The target is a bacterial protein with an IclR-type helix-turn-helix domain, shown here possibly only in part: MPLLDQKKNKSFLLVLNQLKQIDPEFPIQYAICLAEIAECEGCSLTDLSEKTGLALSTVSRIVGALSNYRQKGEAYGLVDMRVSETERRKKELFLTEKGLHTLTKILSSFE

Our starting binder is a nanobody, numbered sequentially along its chain: QVQLQESGGGLVQPGGSLRLSCAASGTKLHLYILGWYRQAPGKERELVASITRYQTTVYAESVEGRFTISRDNVKNTLYLQMNSLKPEDTAMYYCRDFFTGSWGQGTQVTVSS

The predicted pose of the binder on its target:
């Protein structure tokens, strides 16, 4: 009985190793939020909360860690929060250049 | 399902320019992240540049300053402006939609004196 498709399993391992390159203990919820933001640049924290099923306070903390809004020095710099041009109280989520670079390396592992 | 079609490749002298295009068509076109890859004979495919729908870009070091990736979100078309071409840029160039993993058929770029 073939146990695994070796090519697909190697792609899976490559993805996991790319996440480890961000941080050896990169939380899976952070990876989920990063992937969701990549599919919905311009979305708000409320939109991300709905897409992930996480509480708004949880996504706010995760987005802080993924961006530069936290005062502690381990912010990842993968996401940028921009003020909406049409709704000044609305903050919209985008990938930084580092975020795009990181994500395209991860996605390149799926070949 | 996404279908990608590259065009604009060709033979050019060192120092010359080419502009590649990639037209995307199909159903449920999201095209969140698009990119260009290239593959020279006997080498692995390498990422050249990528771009989001909101125009954030990254480039491979070997092409930065010489190549410009852009996209038209109305026409669903990705571009690569290649300037100051070198023989080492000779490769088959591929368009990719990162979300679906889809590839185009490729367009050949040959830089030769």
């Amino acid at each position: 009985m073939p146990l695994l498709d070796q090519k697909k399993n190697k792609s899976f391992l490559l993805v996991l190793n790319q996440l480890k390159q961000i941080d050896p203990e990169f939380p899976i919820q952070y990876a989920i939020c990063l992937a969701e933001i990549a599919e919905c640049e311009g979305c708000s924290l409320t939109d991300l909360s709905e897409k992930t099923g996480l509480a708004l306070s949880t996504v706010s903390r995760i987005v802080g860690a993924l961006s530069n809004y936290r005062q502690k020095g381990e912010a990842y710099g993968l996401v940028d929060m921009r003020v909406s041009e049409t709704e000044r109280r609305k903050k919209e989520l985008f990938l930084t250049e580092k975020g795009l670079h990181t994500l395209t390396k991860i996605l390149s592992s799926f070949e | 399902q996404v279908q990608l079609q590259e065009s604009g490749g060709g033979l050019v002298q060192p120092g010359g320019s080419l502009r590649l295009s990639c037209a995307a068509s199909g159903t449920k076109l999201h095209l969140y992240i698009l990119g260009w890859y290239r593959q020279a004979p006997g080498k692995e495919r390498e990422l050249v540049a990528s771009i989001t729908r909101y125009q954030t870009t990254v480039y491979a070091e070997s092409v930065e300053g010489r190549f410009t990736i852009s996209r038209d979100n109305v026409k669903n078309t990705l571009y690569l402006q290649m300037n100051s071409l070198k023989p080492e840029d000779t490769a088959m160039y591929y368009c990719r939609d990162f979300f679906t993993g889809s590839w185009g058929q490729g367009t050949q770029v040959t830089v030769s004196s």

The site has two neighbouring parts. One is the target's stretch from A38 to E41, with two acidic side chains. The other runs from the strand residues F94 and L95, along a helix carrying E97, L100, T104 and L107, to F110 and E111. All the structures and outcomes we will see are computed, and none is measured.

## Variant 1: S50R+I51L

We begin in the binder's CDR2, where S50 grazes the target's L100 and T104, and I51 grazes L100. If S50R+I51L is introduced, predicted binding weakens sharply. No reliable pose emerges. Arginine may be too large to fit against the helix, though we cannot separate the two replacements.

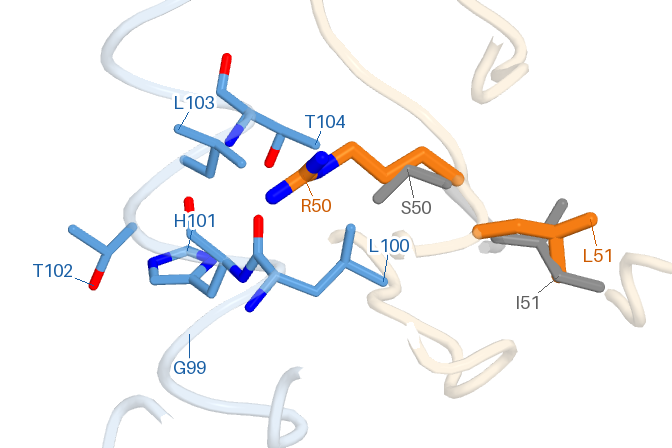
S50R+I51L laid onto the earlier pose beside target L100 and T104, with old side chains gray, new ones orange and target residues blue. Each close-up shows one of several predicted models, with close polar atoms joined by dashes; the text follows the consensus of the predictions, so the two can differ.

## Variant 2: T52H+F99K

The binder's T52 hydrogen-bonds to the target's E41 and rests against E41 and L100, while F99, in CDR3, leans on E39. For predicted binding, T52H+F99K is very harmful. The complex has no dependable pose. Histidine might crowd E41, or lysine might replace the aromatic ring poorly.

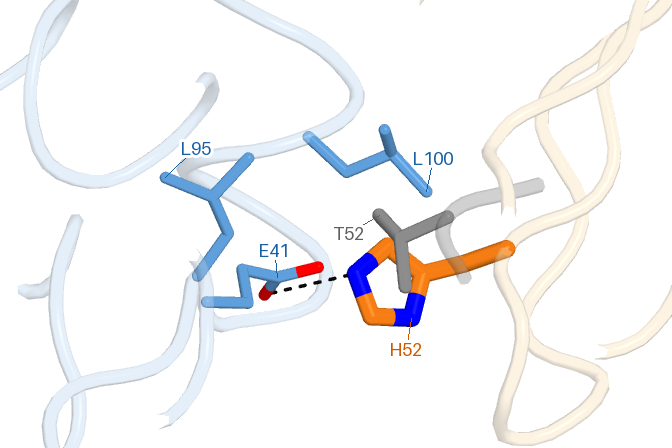
T52H with target E41, L95 and L100.

## Variant 3: Y32K+V58K+F99K

Binder residues Y32 and F99 both touch the target's E39, with Y32 also bonding to its backbone, and V58 lies against E97, L100 and H101. The predicted verdict on Y32K+V58K+F99K: a far worse binder. Again the pose is uncertain, so nearby acids are apparently not enough to accommodate these lysines together.

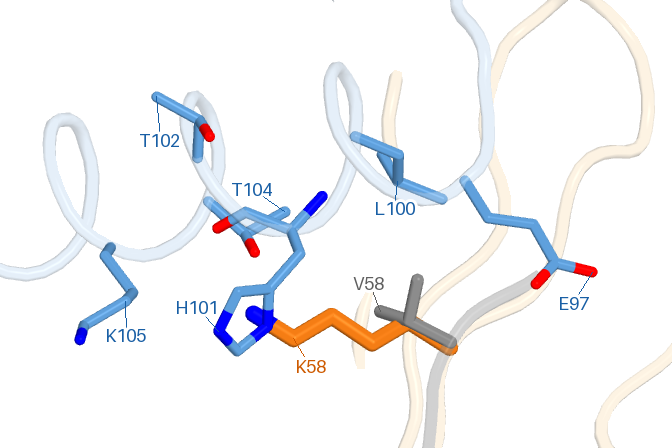
V58K laid onto the earlier pose, near target E97, L100 and H101.

## Variant 4: Y54A

In CDR2, Y54 contacts the target's E41 and F94 and hydrogen-bonds to the E41 backbone. With Y54A, binding is expected to improve, and this becomes the running best. Alanine still touches both residues and bonds to E41 through its own backbone. The ring seems dispensable, and removing it may let the loop settle more comfortably.

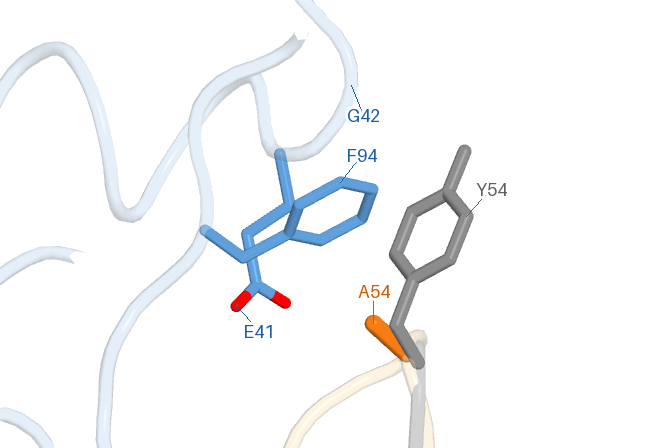
Y54A with target E41, G42 and F94.

## Variant 5: S50G+T57V+F98I

The binder's S50 and T57 only brush the target helix, whereas F98 sits on its T104 and L107. For modelled binding, S50G+T57V+F98I is very damaging. I98 keeps those partners, and binder R53 gains bonds to A38 and E41, including a salt bridge. But binder I33 leaves L100 and L103, and Y32 leaves E39. Perhaps the new polar contacts cannot repay the lost packing.

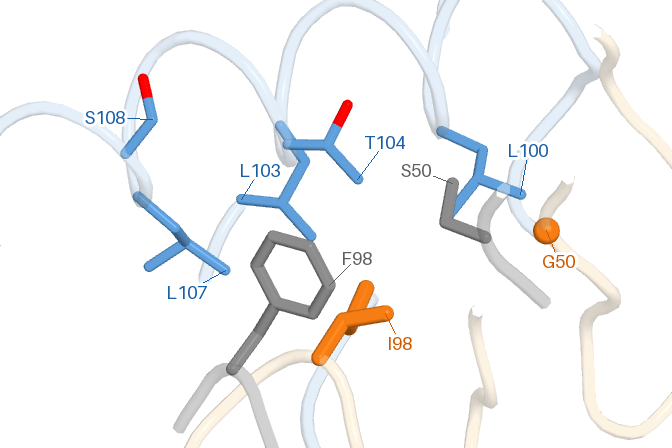
F98I and S50G with target L100, T104 and L107.

## Variant 6: R96D

In the running best, R96 of CDR3 hydrogen-bonds to the backbone of the target's F110. The prediction for R96D: a much poorer binder. Aspartate makes no lasting contact. It is short, cannot donate that bond, and may be repelled by the target's E111.

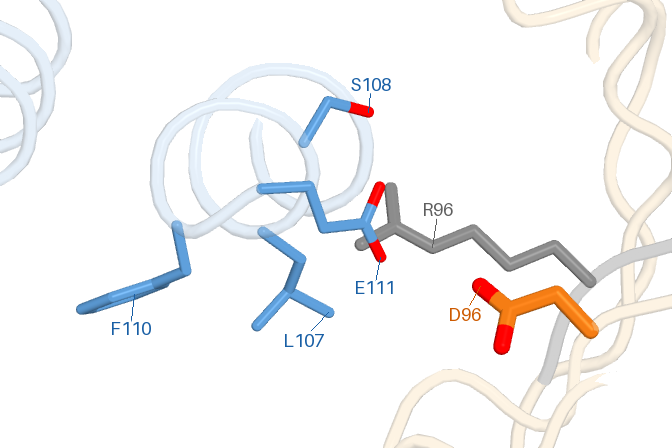
R96D with target F110 and E111.

## Variant 7: Y32D+A54V

Binder Y32 rests on the target's E39, and A54 touches E41 and F94, with a backbone bond to E41. If we introduce Y32D+A54V, predicted binding weakens. D32 stays against E39, but V54 keeps only F94, and binder T56 loses its L95 backbone bond and its L100 contact. Valine may displace the loop, or the adjacent acids may repel.

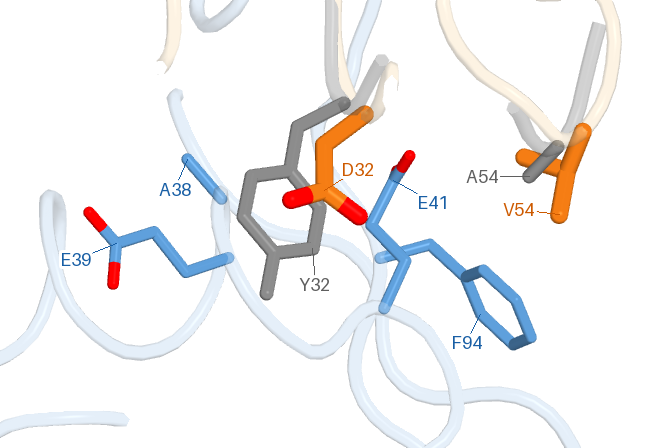
A54V and Y32D with target E39, E41 and F94.

## Variant 8: I51T+R96P+F99Y

On the binder, I51 skims the target's L100, R96 bonds to F110, and F99 covers A38, E39 and L107. For computed binding, I51T+R96P+F99Y is severely harmful. Y99 trades its packing for a hydrogen bond to E39, and P96 makes no stable contact. Binder I33 and Y37 gain helix contacts, but A54 and T56 lose their hydrogen bonds. Losing arginine is a plausible contributor, given R96D.

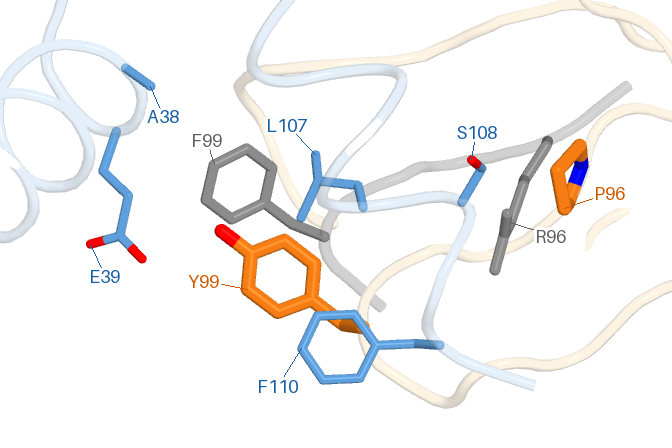
F99Y and R96P with target E39, L107 and F110.

## Variant 9: T57P

The binder's T57 only grazes the target's E97 and L100. The forecast for T57P: a far weaker binder. Proline grazes the same residues, and binder W103 gains contact with E111, but T56 lets go of L95 and L100, and R96 of F110. Proline's constrained backbone probably distorts CDR2.

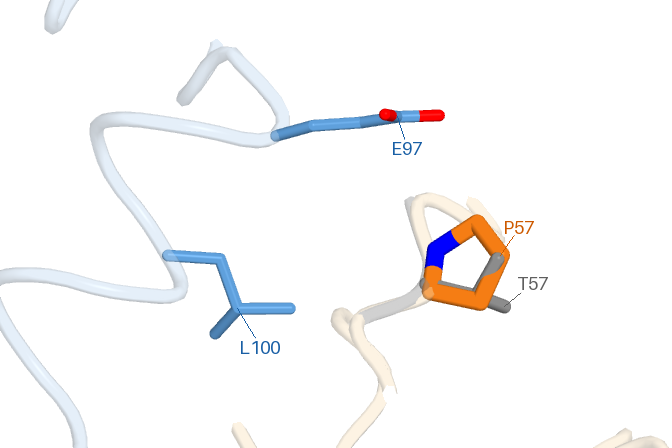
T57P with target E97 and L100.

## Variant 10: Y32V+T52N+T56I

Binder Y32 touches the target's E39, T52 bonds to E41, and T56 bonds to the L95 backbone while lying on E97 and L100. With Y32V+T52N+T56I, binding is predicted to weaken. V32 still touches E39 and N52 still bonds to E41, but I56 lacks the L95 bond. Binder A54 also comes off E41, and V58 off E97, suggesting that the larger side chains unseat CDR2.

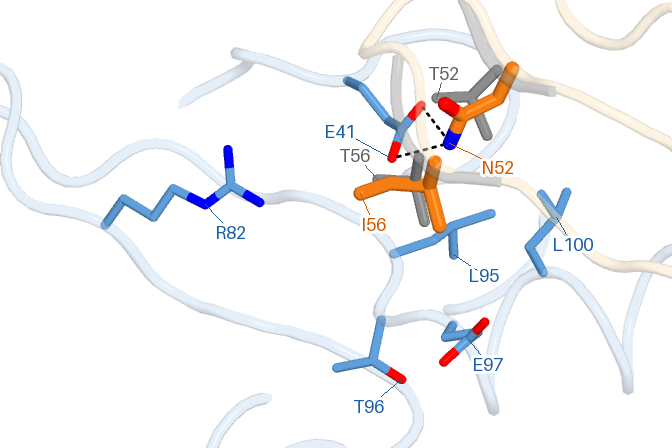
T56I and T52N with target E41, L95, E97 and L100.

## Variant 11: T52V

Recall that the binder's T52 sits against the target's E41 and L100, bonding to E41. For predicted binding, T52V is highly detrimental. No trustworthy pose remains. Valine is nearly threonine's shape with a methyl in place of the hydroxyl, so the bond to E41 probably matters a great deal.

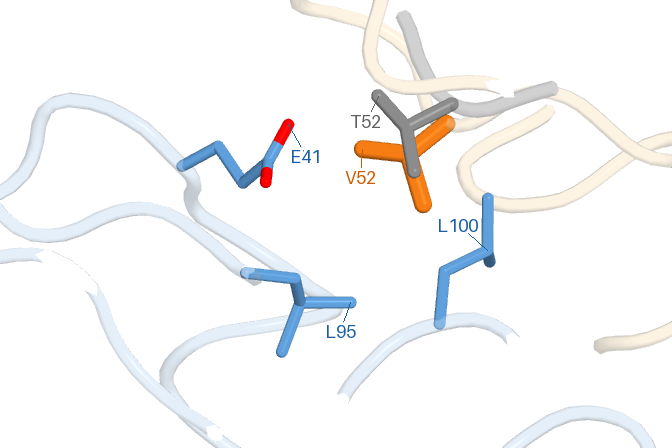
T52V with target E41, L95 and L100.

## Variant 12: Y32K+F98L

The binder's Y32 lies on the target's E39, and F98 on T104 and L107. The computed verdict on Y32K+F98L: a better binder, and our new running best. K32 touches E39 and bonds to its backbone, while L98 keeps both helix contacts. Lysine may suit the acidic surroundings, or leucine may fit the helix better. The gain comes even though binder A54 leaves E41 and T56 loses its L95 bond.

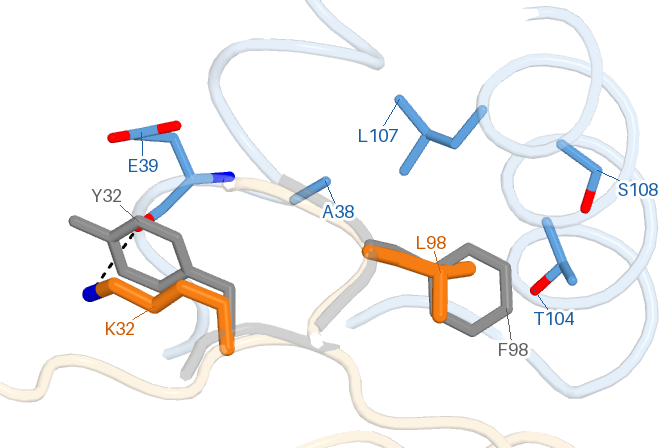
F98L and Y32K with target E39, T104 and L107.

## Variant 13: R96I

Binder R96 still reaches the backbone of the target's F110. If R96I is introduced, modelled binding falls steeply. Isoleucine finds no steady partner, and binder L98 slips off T104 and L107. Since a neutral side chain fares badly too, arginine's reach and hydrogen bonding likely matter, beyond simply avoiding a negative charge.

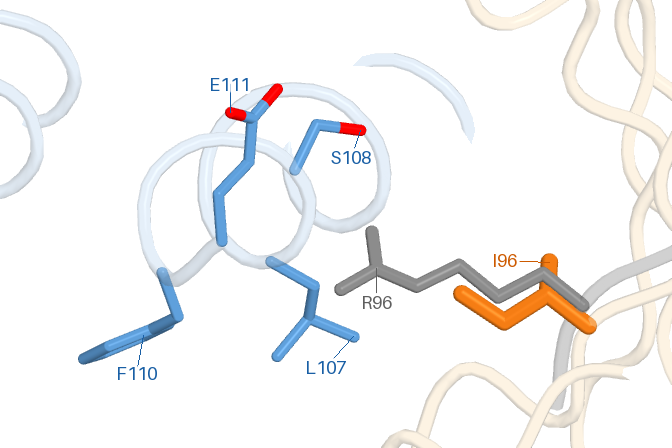
R96I with target L107, F110 and E111.

## Variant 14: K32N+T52S+F99I

Binder K32 bonds to the target's E39 backbone, T52 bonds to E41, and F99 covers A38, E39 and L107. For predicted binding, K32N+T52S+F99I is beneficial, and it becomes the running best. N32 and I99 touch only E39, while S52 keeps the E41 bond and the L100 contact. Binder R53 and A54 now bond to E41 through their backbones, and S50 meets T104. Smaller side chains may let CDR2 sit closer, though no single replacement can take the credit.

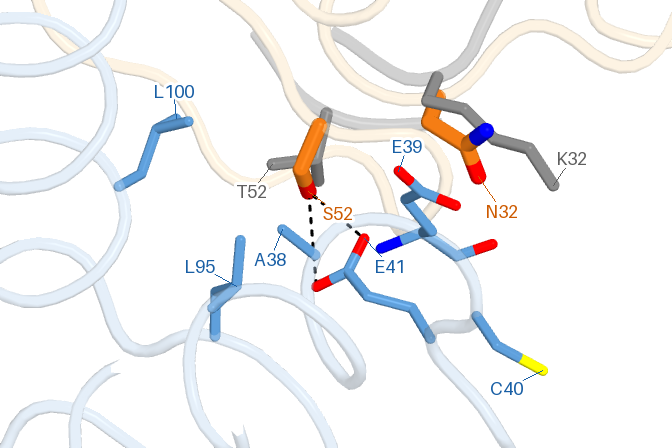
T52S and K32N with target E39, E41 and L100.

## Variant 15: S50T

The binder's S50 now touches and hydrogen-bonds to the target's T104. The prediction for S50T: probably a neutral change, so we keep serine. Threonine preserves both interactions, although binder V58 loses E97. There seems to be room for the extra methyl, but no reward.

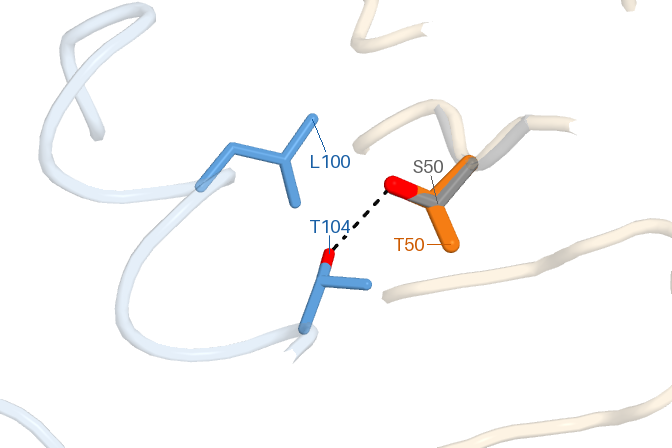
S50T with target L100 and T104.

## Variant 16: T56V+V58N

Binder T56 again bonds to the target's L95 backbone and rests on E97 and L100, while V58 contacts E97, L100 and H101. With T56V+V58N, predicted binding stays about the same, and the running best stands. V56 keeps its packing without the bond, N58 gives up E97 but hydrogen-bonds to H101, and binder S52 leaves L100. The new bond may offset the losses.

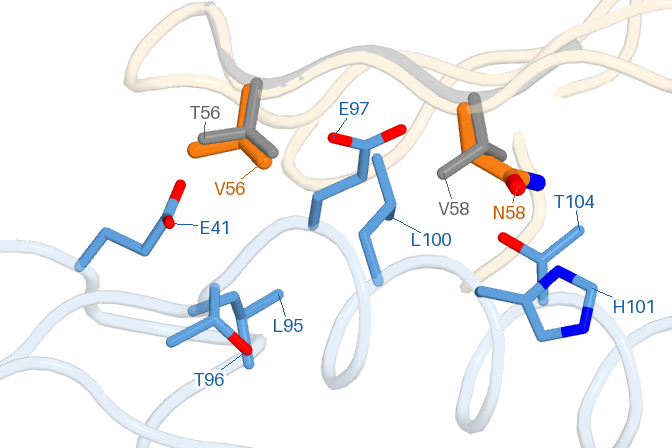
T56V and V58N with target L95, E97, L100 and H101.

## What the target asks for

The best design overall is variant 14, carrying Y32N+T52S+Y54A+F98L+F99I relative to the start. It is predicted to bind far better than the starting nanobody, with a confidently modelled interface.

Its sequence is: QVQLQESGGGLVQPGGSLRLSCAASGTKLHLNILGWYRQAPGKERELVASISRAQTTVYAESVEGRFTISRDNVKNTLYLQMNSLKPEDTAMYYCRDLITGSWGQGTQVTVSS

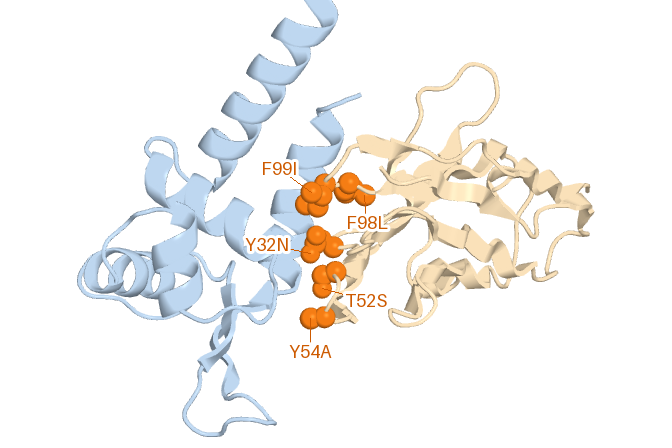
The final complex, with the target pale blue, the binder pale orange and the side chains that differ from the start as orange spheres.

The predictions favor a compact CDR2 around the target's E41, with a small hydroxyl side chain at binder position 52, alanine at 54, and the backbones of 53 and 54 within bonding distance. They also favor arginine at binder position 96, reaching the target's F110 backbone.

Along the target helix, they favor hydrophobic packing from binder I33, L47, V58 and L98 over L100, L103, T104 and L107. Serine or threonine at 50 bonds to T104, and Y37 bonds to S108. Binder positions 56 and 58 allow some exchange of polarity, and 32 reaches the target's E39 with varied side chains, alongside a hydrophobic residue at 99.

The clearest things to avoid, on these predictions, are removing the hydrogen-bonding group at 52, replacing R96, and putting proline at 57. Arginine at 50 and lysine at 99 are also suspect, though they appear only alongside other replacements.